A nanobody against a Rhizobium transcriptional regulator

The surface covered by this nanobody was a largely helical face of a transcriptional regulator from Rhizobium, where acidic and polar side chains lay beside a patch of isoleucines and leucine. All structures and outcomes described here were computed, and none rests on a binding measurement.

Target sequence, possibly a single domain of the protein: MNDVGSSRNSLTQKSELEVLAVAAIREHRRLIAADEAVYKEWTRASADPSFSAAVLKSLQDEYVARQKKSEVQQEELSEIIDALGYIPEVPLDKHE

Starting nanobody, of 124 residues: DVQLVESGGGLVHPGGSLRLSCAASGRTLGTYNVGWFRQAPGKDREFVAAILAFSDTTYYADSVQGRFTISRDNDKNSVYLQMNSLKPEDTAVYYCAAGRAYRRILLAGSYPYWGRGTQVTVSS

The predicted pose of the binder on its target:
């Protein structure tokens, strides 16, 4: 067993996990924001009697589907974080 | 699959302070939304405070706003509730809860994982 190879493999795996974790945290933020946007759209449409029942159901179905997708992604993110052993700092996106 | 254990409860006089801790094992607590709930004898469980995963966004019940502070320490895999200016109506069993749903974050039903609770008694 090569100690140098083992140390190098461990550092490489940790570096790869951190890259995955950072990407997953950014994806998580995007998914939560999109979920909120659809919820706000549904709330606005629900308060306006000019919107048809079909439009309201379509928005509700989209929100439910988005929630399921977000839950799956959050579980994947949690598994990456568990393997990494810490939560990397991920700055908010810059505005330019 | 996350196990939660609350601690820090006790007996205090009105105006006193307590710090509750919620320690997690099995999973990294910082990847969950965490809420504190409380239940007084004969009453429904009520929301106290929550902190969202991956952010410092916090929510408080009106009855505790300005007196209680929720915080997270990822290094200790723990969430805390600092309770200041305690009143007799704060007397309850306090529960820590964890979940992934961002909808209805103030509702107990949004949290699948619960601790067993810690008693807080505020007595004059």
């Amino acid at each position: 067993m090569n100690d140098v190879g083992s140390s190098r493999n461990s550092l490489t795996q940790k570096s790869e996990l951190e890259v995955l974790a950072v990407a997953a945290i950014r994806e998580h933020r995007r998914l939560i924001a999109a979920d909120e946007a659809v919820y706000k759209e549904w709330t606005r449409a629900s308060a306006d009697p000019s919107f048809s029942a079909a439009v309201l159901k379509s928005l509700q179905d989209e929100y439910v589907a988005r929630q399921k997708k977000s839950e799956v992604q959050q579980e994947e993110l949690s598994e990456i974080i568990d393997a990494l052993g810490y939560i990397p700092e991920v700055p908010l996106d810059k505005h330019e | 699959d996350v196990q939660l254990v609350e601690s820090g409860g006790g007996l205090v006089h009105p105006g006193g302070s307590l710090r509750l801790s919620c320690a997690a094992s099995g999973r990294t607590l910082g990847t969950y939304n965490v809420g504190w709930f409380r239940q007084a004898p004969g009453k429904d469980r009520e929301f106290v405070a929550a902190i969202l995963a991956f952010s410092d966004t916090t929510y408080y019940a009106d009855s505790v706003q300005g007196r209680f502070t929720i915080s997270r320490d990822n290094d200790k895999n723990s969430v805390y509730l600092q309770m200041n200016s305690l009143k007799p109506e704060d007397t309850a069993v306090y529960y820590c809860a964890a979940g992934r749903a961002y909808r209805r974050i103030l509702l107990a039903g949004s949290y699948p994982y619960w601790g067993r609770g810690t008693q807080v008694t505020v007595s004059s």

Residues are numbered sequentially along each chain, without an antibody numbering scheme. The nanobody initially met the target through Arg27, Thr28 and Thr31 in CDR1, Phe54 in CDR2, and Arg100, Tyr102 and Arg103 in CDR3. Substitutions always refer to the nanobody. Each design was made from the best one so far, the current lead, and compared with it.

1. The first design combined Phe54Arg and Arg100Lys. Phe54 had rested against the target's Ile25, His28, Leu77 and Ile87, while Arg100 had touched Gln74, formed a salt bridge with Glu75 and hydrogen-bonded to Ser78. The predicted effect was to reduce binding sharply, and no reliable pose emerged. Putting a charge into a mostly hydrophobic patch was a plausible cause, although the lysine may also have contributed.

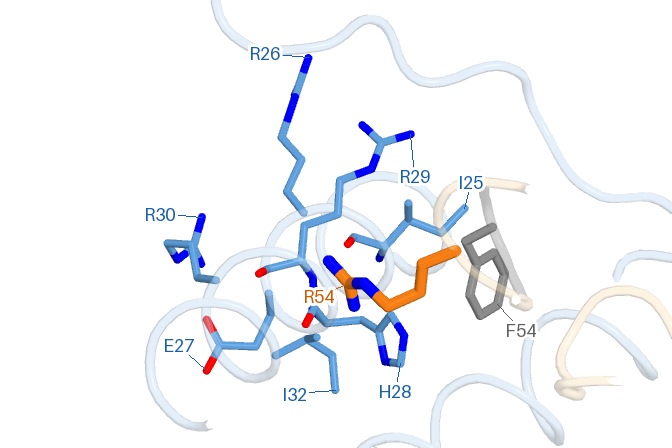
Phe54Arg laid onto the earlier design's pose near the target's Ile25, His28 and Arg29, with the old side chain gray, the new one orange and target residues blue. Dashes in these pictures mark polar contacts in a single prediction; a bond that most other predictions lack is treated as absent in the text.

2. Arg27Asn, Thr28Tyr and Arg103Gly came next. Arg27 had formed salt bridges with the target's Glu75 and Asp82, Thr28 had hydrogen-bonded to Asp82 and touched Ile81 and Ile87, and Arg103 had leaned on Tyr63. In the prediction, the combination seemed to hurt binding badly. The nanobody could not be placed with confidence. Lost charge pairing and crowding at position 28 were both possible, but the substitutions could not be separated.

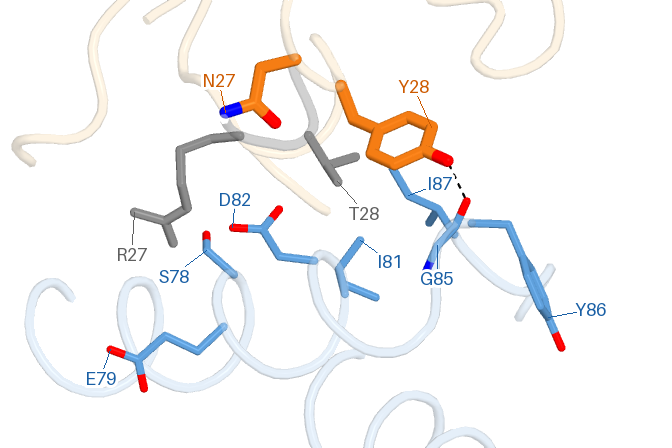
Thr28Tyr and Arg27Asn beside the target's Ser78, Ile81, Asp82 and Ile87.

3. This design carried Thr31Tyr, Arg100Ala and Arg103Tyr. Thr31 had made a backbone hydrogen bond to the target's Gln74, hydrogen-bonded to Ser78 and touched Ile81; the arginines had reached Glu75 and Tyr63, respectively. Swapping in all three was predicted to leave a weaker binder, with an uncertain pose. Tyrosine may have been too bulky at position 31, or alanine too short at 100.

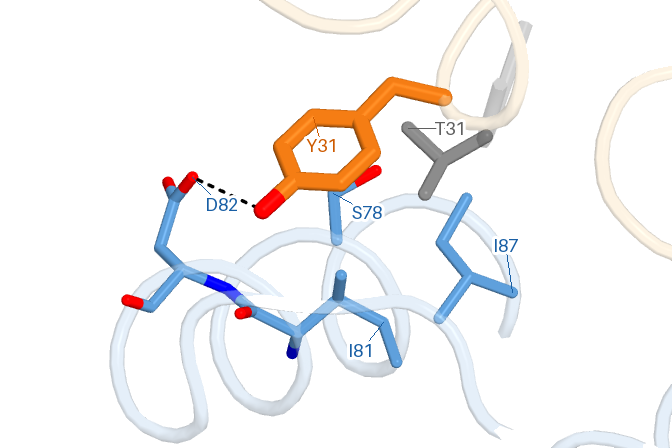
Thr31Tyr near the target's Ser78, Ile81, Asp82 and Ile87.

4. Arg100His alone replaced the arginine that had engaged the target's Gln74, Glu75 and Ser78. Placed in the starting design, it appeared favorable to modelled binding, and this variant became the current lead. His100 lay against Gln74 and Glu75 and hydrogen-bonded to the latter, while the nanobody's Arg27 picked up a hydrogen bond to Ser78. The salt bridge from position 100 was apparently dispensable, and a more compact residue may have fitted the helix better.

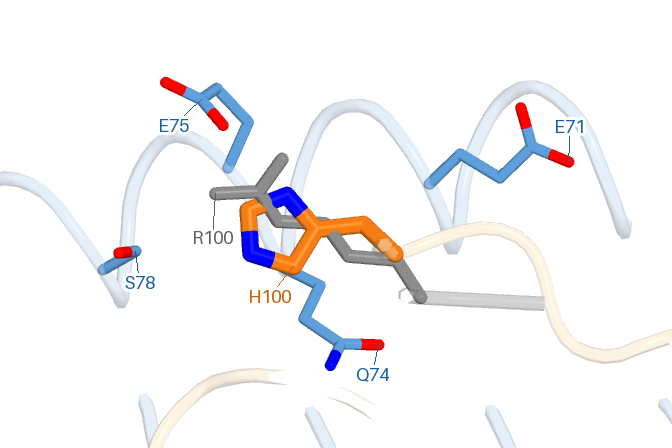
Arg100His against the target's Glu71, Gln74, Glu75 and Ser78.

5. Arg27Val was paired with Tyr102Leu. In the current lead, Arg27 had bonded to the target's Glu75, Ser78 and Asp82, and Tyr102 had rested on Ile32. The pair was predicted to be affinity-reducing. Leu102 kept Ile32 and added Ser70 and Glu71, but Val27 made no lasting contact. The hydrogen bonds from the nanobody's Thr28 to Asp82 and from His100 to Glu75 also disappeared. Removing a positive charge from this acidic stretch seemed the likelier problem.

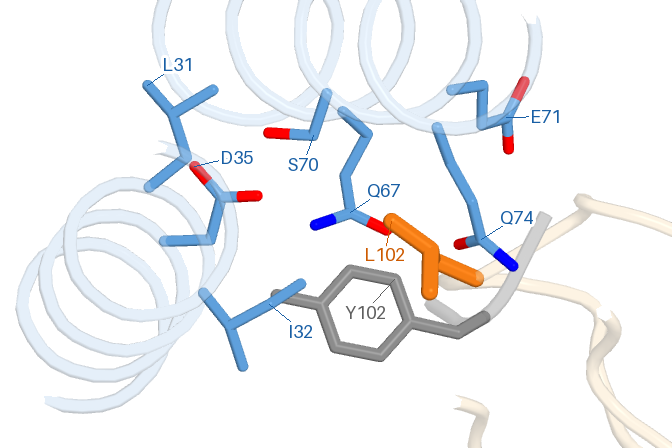
Tyr102Leu among the target's Ile32, Ser70 and Glu71.

6. Thr31Val, Tyr32Leu and Tyr102His were made together. Thr31 had hydrogen-bonded to the target's Gln74 and Ser78, Tyr32 had only grazed those residues, and Tyr102 had contacted Ile32. The calculation suggested that this nanobody might well bind far less avidly, and it gave no trustworthy pose. Valine resembles threonine in shape but lacks its hydroxyl, making the bond to Ser78 one suspect among several.

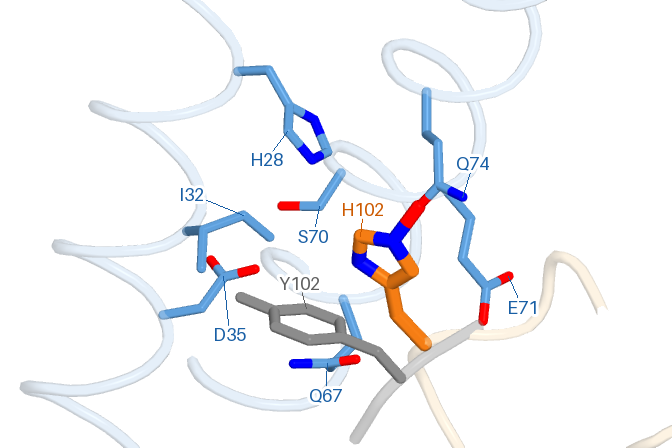
Tyr102His near the target's His28, Ile32 and Asp35.

7. Gly99Ala accompanied Arg103Tyr. Gly99 had just brushed the target's Gln74, and Arg103 had touched Tyr63 and made a backbone hydrogen bond to Gln67. Their predicted effect was to improve binding, so both passed into the current lead. Ala99 remained marginal to the interface, whereas Tyr103 kept the backbone bond and lay against both Tyr63 and Gln67. The ring's broader contact was a reasonable explanation, though an effect of alanine on loop shape could not be excluded.

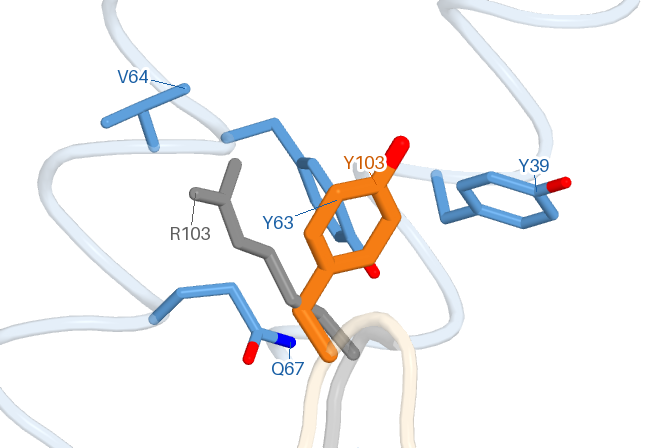
Arg103Tyr beside the target's Tyr39, Tyr63, Val64 and Gln67.

8. Arg27Lys, Thr31Gln and Tyr102Leu altered residues that had contacted the target's Ser78 and Asp82, its Gln74, Ser78 and Ile81, and its Ile32, respectively. The set seemed about neutral for predicted binding and was not kept. Lys27 preserved the Asp82 salt bridge, Gln31 hydrogen-bonded to Ser78 and Asp82, and Leu102 again reached Ser70 and Glu71. The nanobody's Phe54 and Tyr103 gained contacts, but Thr28 lost its hold on Ile81 and Asp82. Gains and losses may have cancelled, with charge retained at 27 and hydrogen bonding at 31.

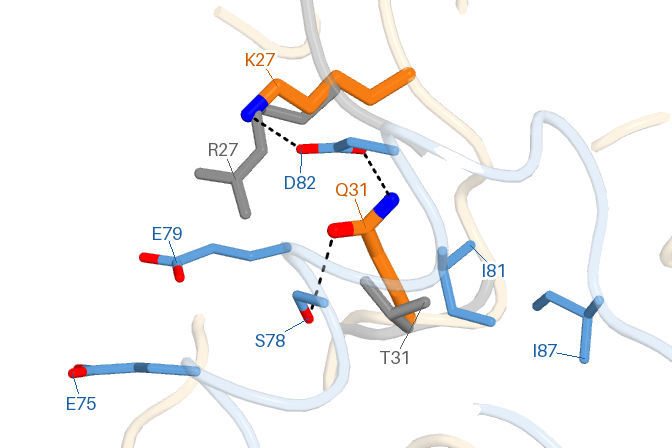
Thr31Gln and Arg27Lys along the target's Glu75, Ser78, Ile81 and Asp82.

9. Thr31Ile was tested alone, at the residue that had hydrogen-bonded to the target's Gln74 and Ser78 and touched Ile81. The swap was predicted to leave a much weaker binder, for which no dependable pose was found. Isoleucine cannot offer Ser78 a side-chain hydrogen bond. Since the larger glutamine had been tolerated in design 8, lost polarity seemed a better explanation than size alone.

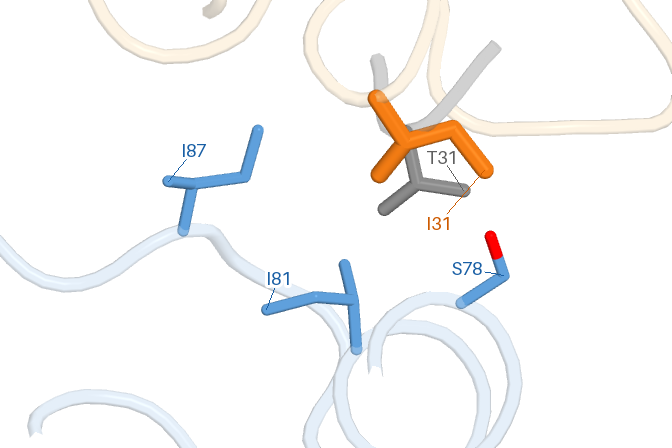
Thr31Ile facing the target's Ser78, Ile81 and Ile87.

10. His100Tyr enlarged the ring that had rested on the target's Gln74 and Glu75. In the current lead it appeared unfavorable to computed binding. Yet Tyr100 kept both contacts and added Glu71, and the nanobody's Phe54 gained a backbone hydrogen bond to Arg29. The contacts did not explain the decline.

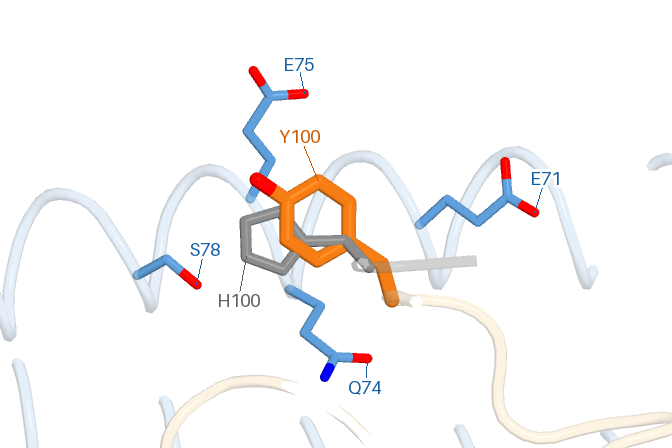
His100Tyr over the target's Glu71, Gln74, Glu75 and Ser78.

11. Ala99Gly, His100Leu and Ala101Gly changed consecutive CDR3 residues. Ala99 had skimmed the target's Gln74, His100 had lain on Gln74 and Glu75, and Ala101 had touched Glu71. The combination was predicted to be affinity-enhancing and became the current lead, restoring the original Gly99. Leu100 settled against Glu71 and Gln74 with a backbone hydrogen bond to Gln67, and Gly101 made one to Gln74. The nanobody's Tyr102 extended to Asp35 and Glu36, and Phe54 gained a backbone bond to Arg29. Glycines on either side of the leucine may have let the loop sit closer, but no substitution could be credited individually.

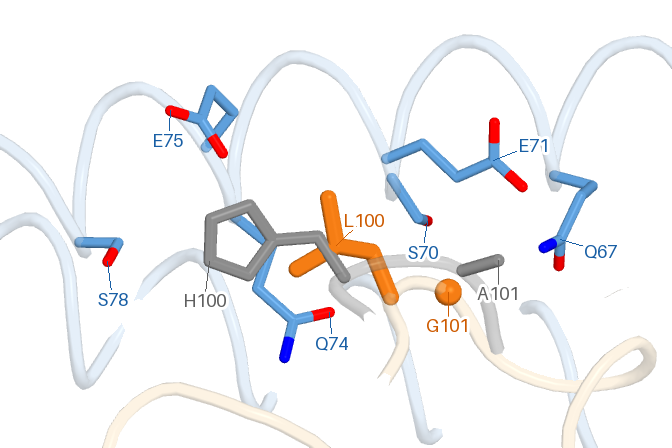
His100Leu and Ala101Gly near the target's Gln67, Glu71 and Gln74.

12. Thr31Ile was combined with Leu100Tyr. Thr31 had engaged the target's Gln74, Ser78 and Ile81, and Leu100 its Gln67, Glu71 and Gln74. According to the model, the nanobody might well bind much less avidly with this pair. Ile31 stayed against Ser78 and Ile81 but lost the hydrogen bond to Ser78. Tyr100 hydrogen-bonded to Glu75 and Ser78 while giving up Gln67 and Glu71. The nanobody's Arg27 and Thr28 also lost some contact with Asp82, suggesting that CDR1 had loosened.

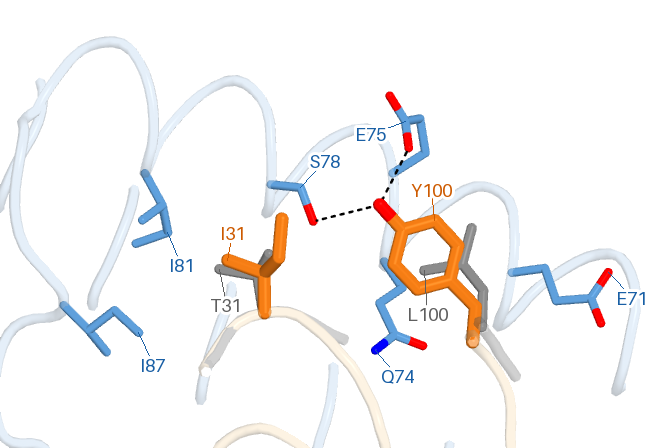
Thr31Ile and Leu100Tyr along the target's Gln74, Glu75, Ser78 and Ile81.

13. Gly26Ala was made with Thr31Ile. Gly26 had no persistent contact with the target, while Thr31 had its bonds to Gln74 and Ser78. The expected effect was to reduce binding greatly, and the pose was unresolved. Given design 9, the isoleucine was probably sufficient to account for this.

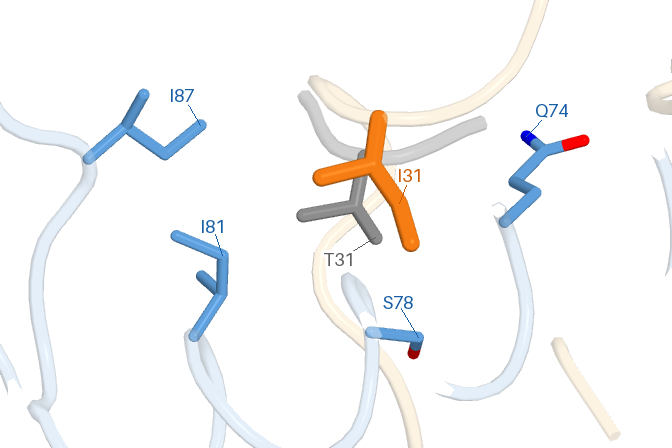
Thr31Ile near the target's Gln74, Ser78, Ile81 and Ile87.

14. Tyr102Gly removed a ring that by now touched the target's Ile32, Asp35, Glu36 and Tyr39, at a position with a backbone hydrogen bond to Gln67. It seemed to hurt predicted binding. Gly102 only grazed Ile32 and Gln67, and the neighboring Tyr103 lost its own backbone bond to Gln67. The side chain probably both covered target surface and steadied the loop.

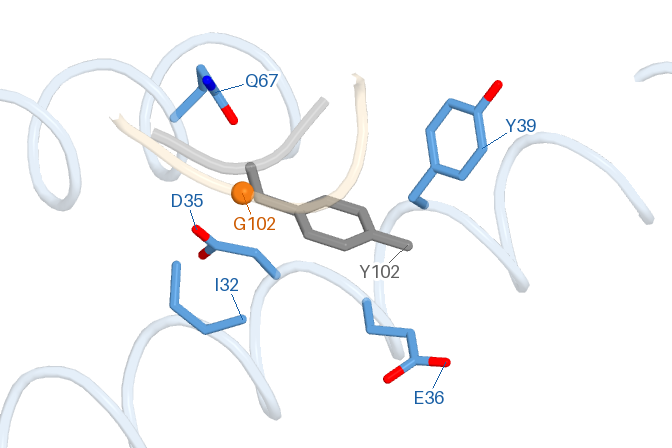
Tyr102Gly opposite the target's Ile32, Asp35, Glu36, Tyr39 and Gln67.

15. Gly101Leu added a side chain where glycine had made a backbone hydrogen bond to the target's Gln74. This swap was predicted to leave a far weaker binder, and no convincing pose was obtained. Alanine had been accommodated here earlier, so the likely difficulty was too little room for leucine between loop and helix.

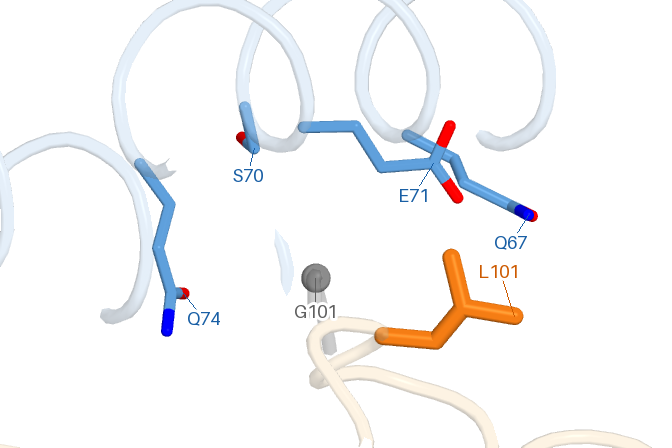
Gly101Leu beside the target's Gln67, Ser70, Glu71 and Gln74.

16. Gly26Ala, Leu100Tyr and Leu106Ala were combined. Gly26 had made no steady contact, Leu100 had engaged the target's Gln67, Glu71 and Gln74, and Leu106 had lightly touched Tyr39. Together they appeared unfavorable to modelled binding. Neither alanine held on to the target, and Tyr100 spread across Glu71, Gln74, Glu75 and Ser78 without the backbone bond to Gln67. That echoed the earlier declines with tyrosine here, although the alanines may have played a part.

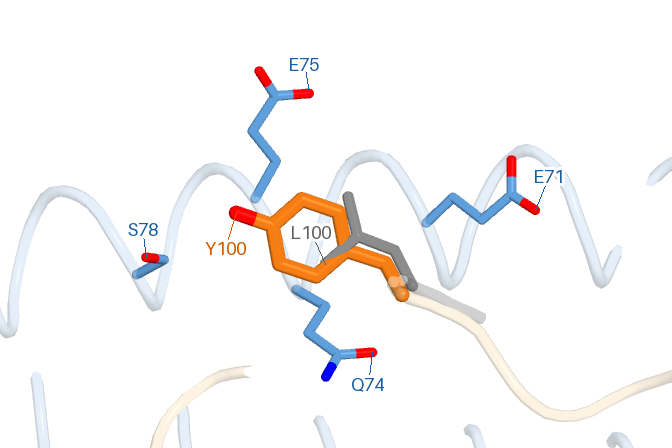
Leu100Tyr against the target's Glu71, Gln74, Glu75 and Ser78.

The best overall was design 11, which differed from the start by Arg100Leu, Ala101Gly and Arg103Tyr. It was predicted to bind far better than the starting nanobody, with moderate confidence in the modelled interface.

Final sequence: DVQLVESGGGLVHPGGSLRLSCAASGRTLGTYNVGWFRQAPGKDREFVAAILAFSDTTYYADSVQGRFTISRDNDKNSVYLQMNSLKPEDTAVYYCAAGLGYYRILLAGSYPYWGRGTQVTVSS

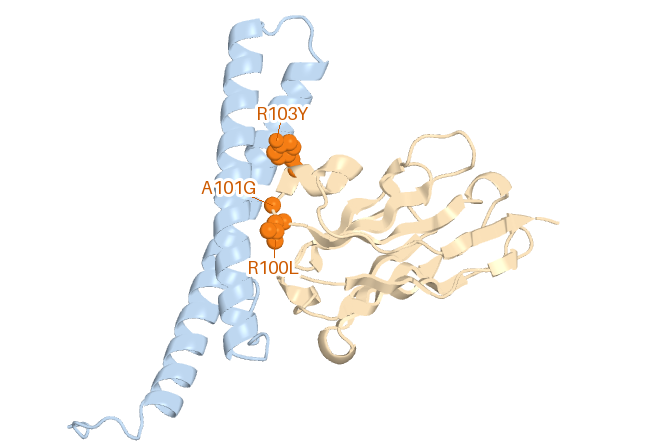
The final complex, with the target pale blue, the nanobody pale orange and side chains that differ from the start shown as orange spheres.

Taken together, the predictions favored a polar CDR1 against the target's acidic helix. That meant arginine, or perhaps lysine, at position 27 to pair with Asp82, Thr28 beside Ile81 and Asp82, and a hydrogen-bonding side chain at 31 for Ser78, either threonine or possibly glutamine. In CDR2, Phe54 covered the target's Ile25, His28 and Leu77, although it was never changed alone.

In CDR3 they favored a medium-sized residue at 100, with leucine in the best design, very little side chain at 101, and tyrosines at 102 and 103 to cover the target's surface from Ile32 to Tyr39 and around Tyr63 and Gln67. Backbone hydrogen bonds tied this loop to the target's Gln67 and Gln74. The nanobody's Asn33 also bonded to Gln74 and its Arg104 paired with Glu71, but neither was varied. The clearest things to avoid were isoleucine at 31, tyrosine at 100, a bulky residue at 101 and glycine at 102, with weaker evidence against removing the charge at 27 or adding one at 54.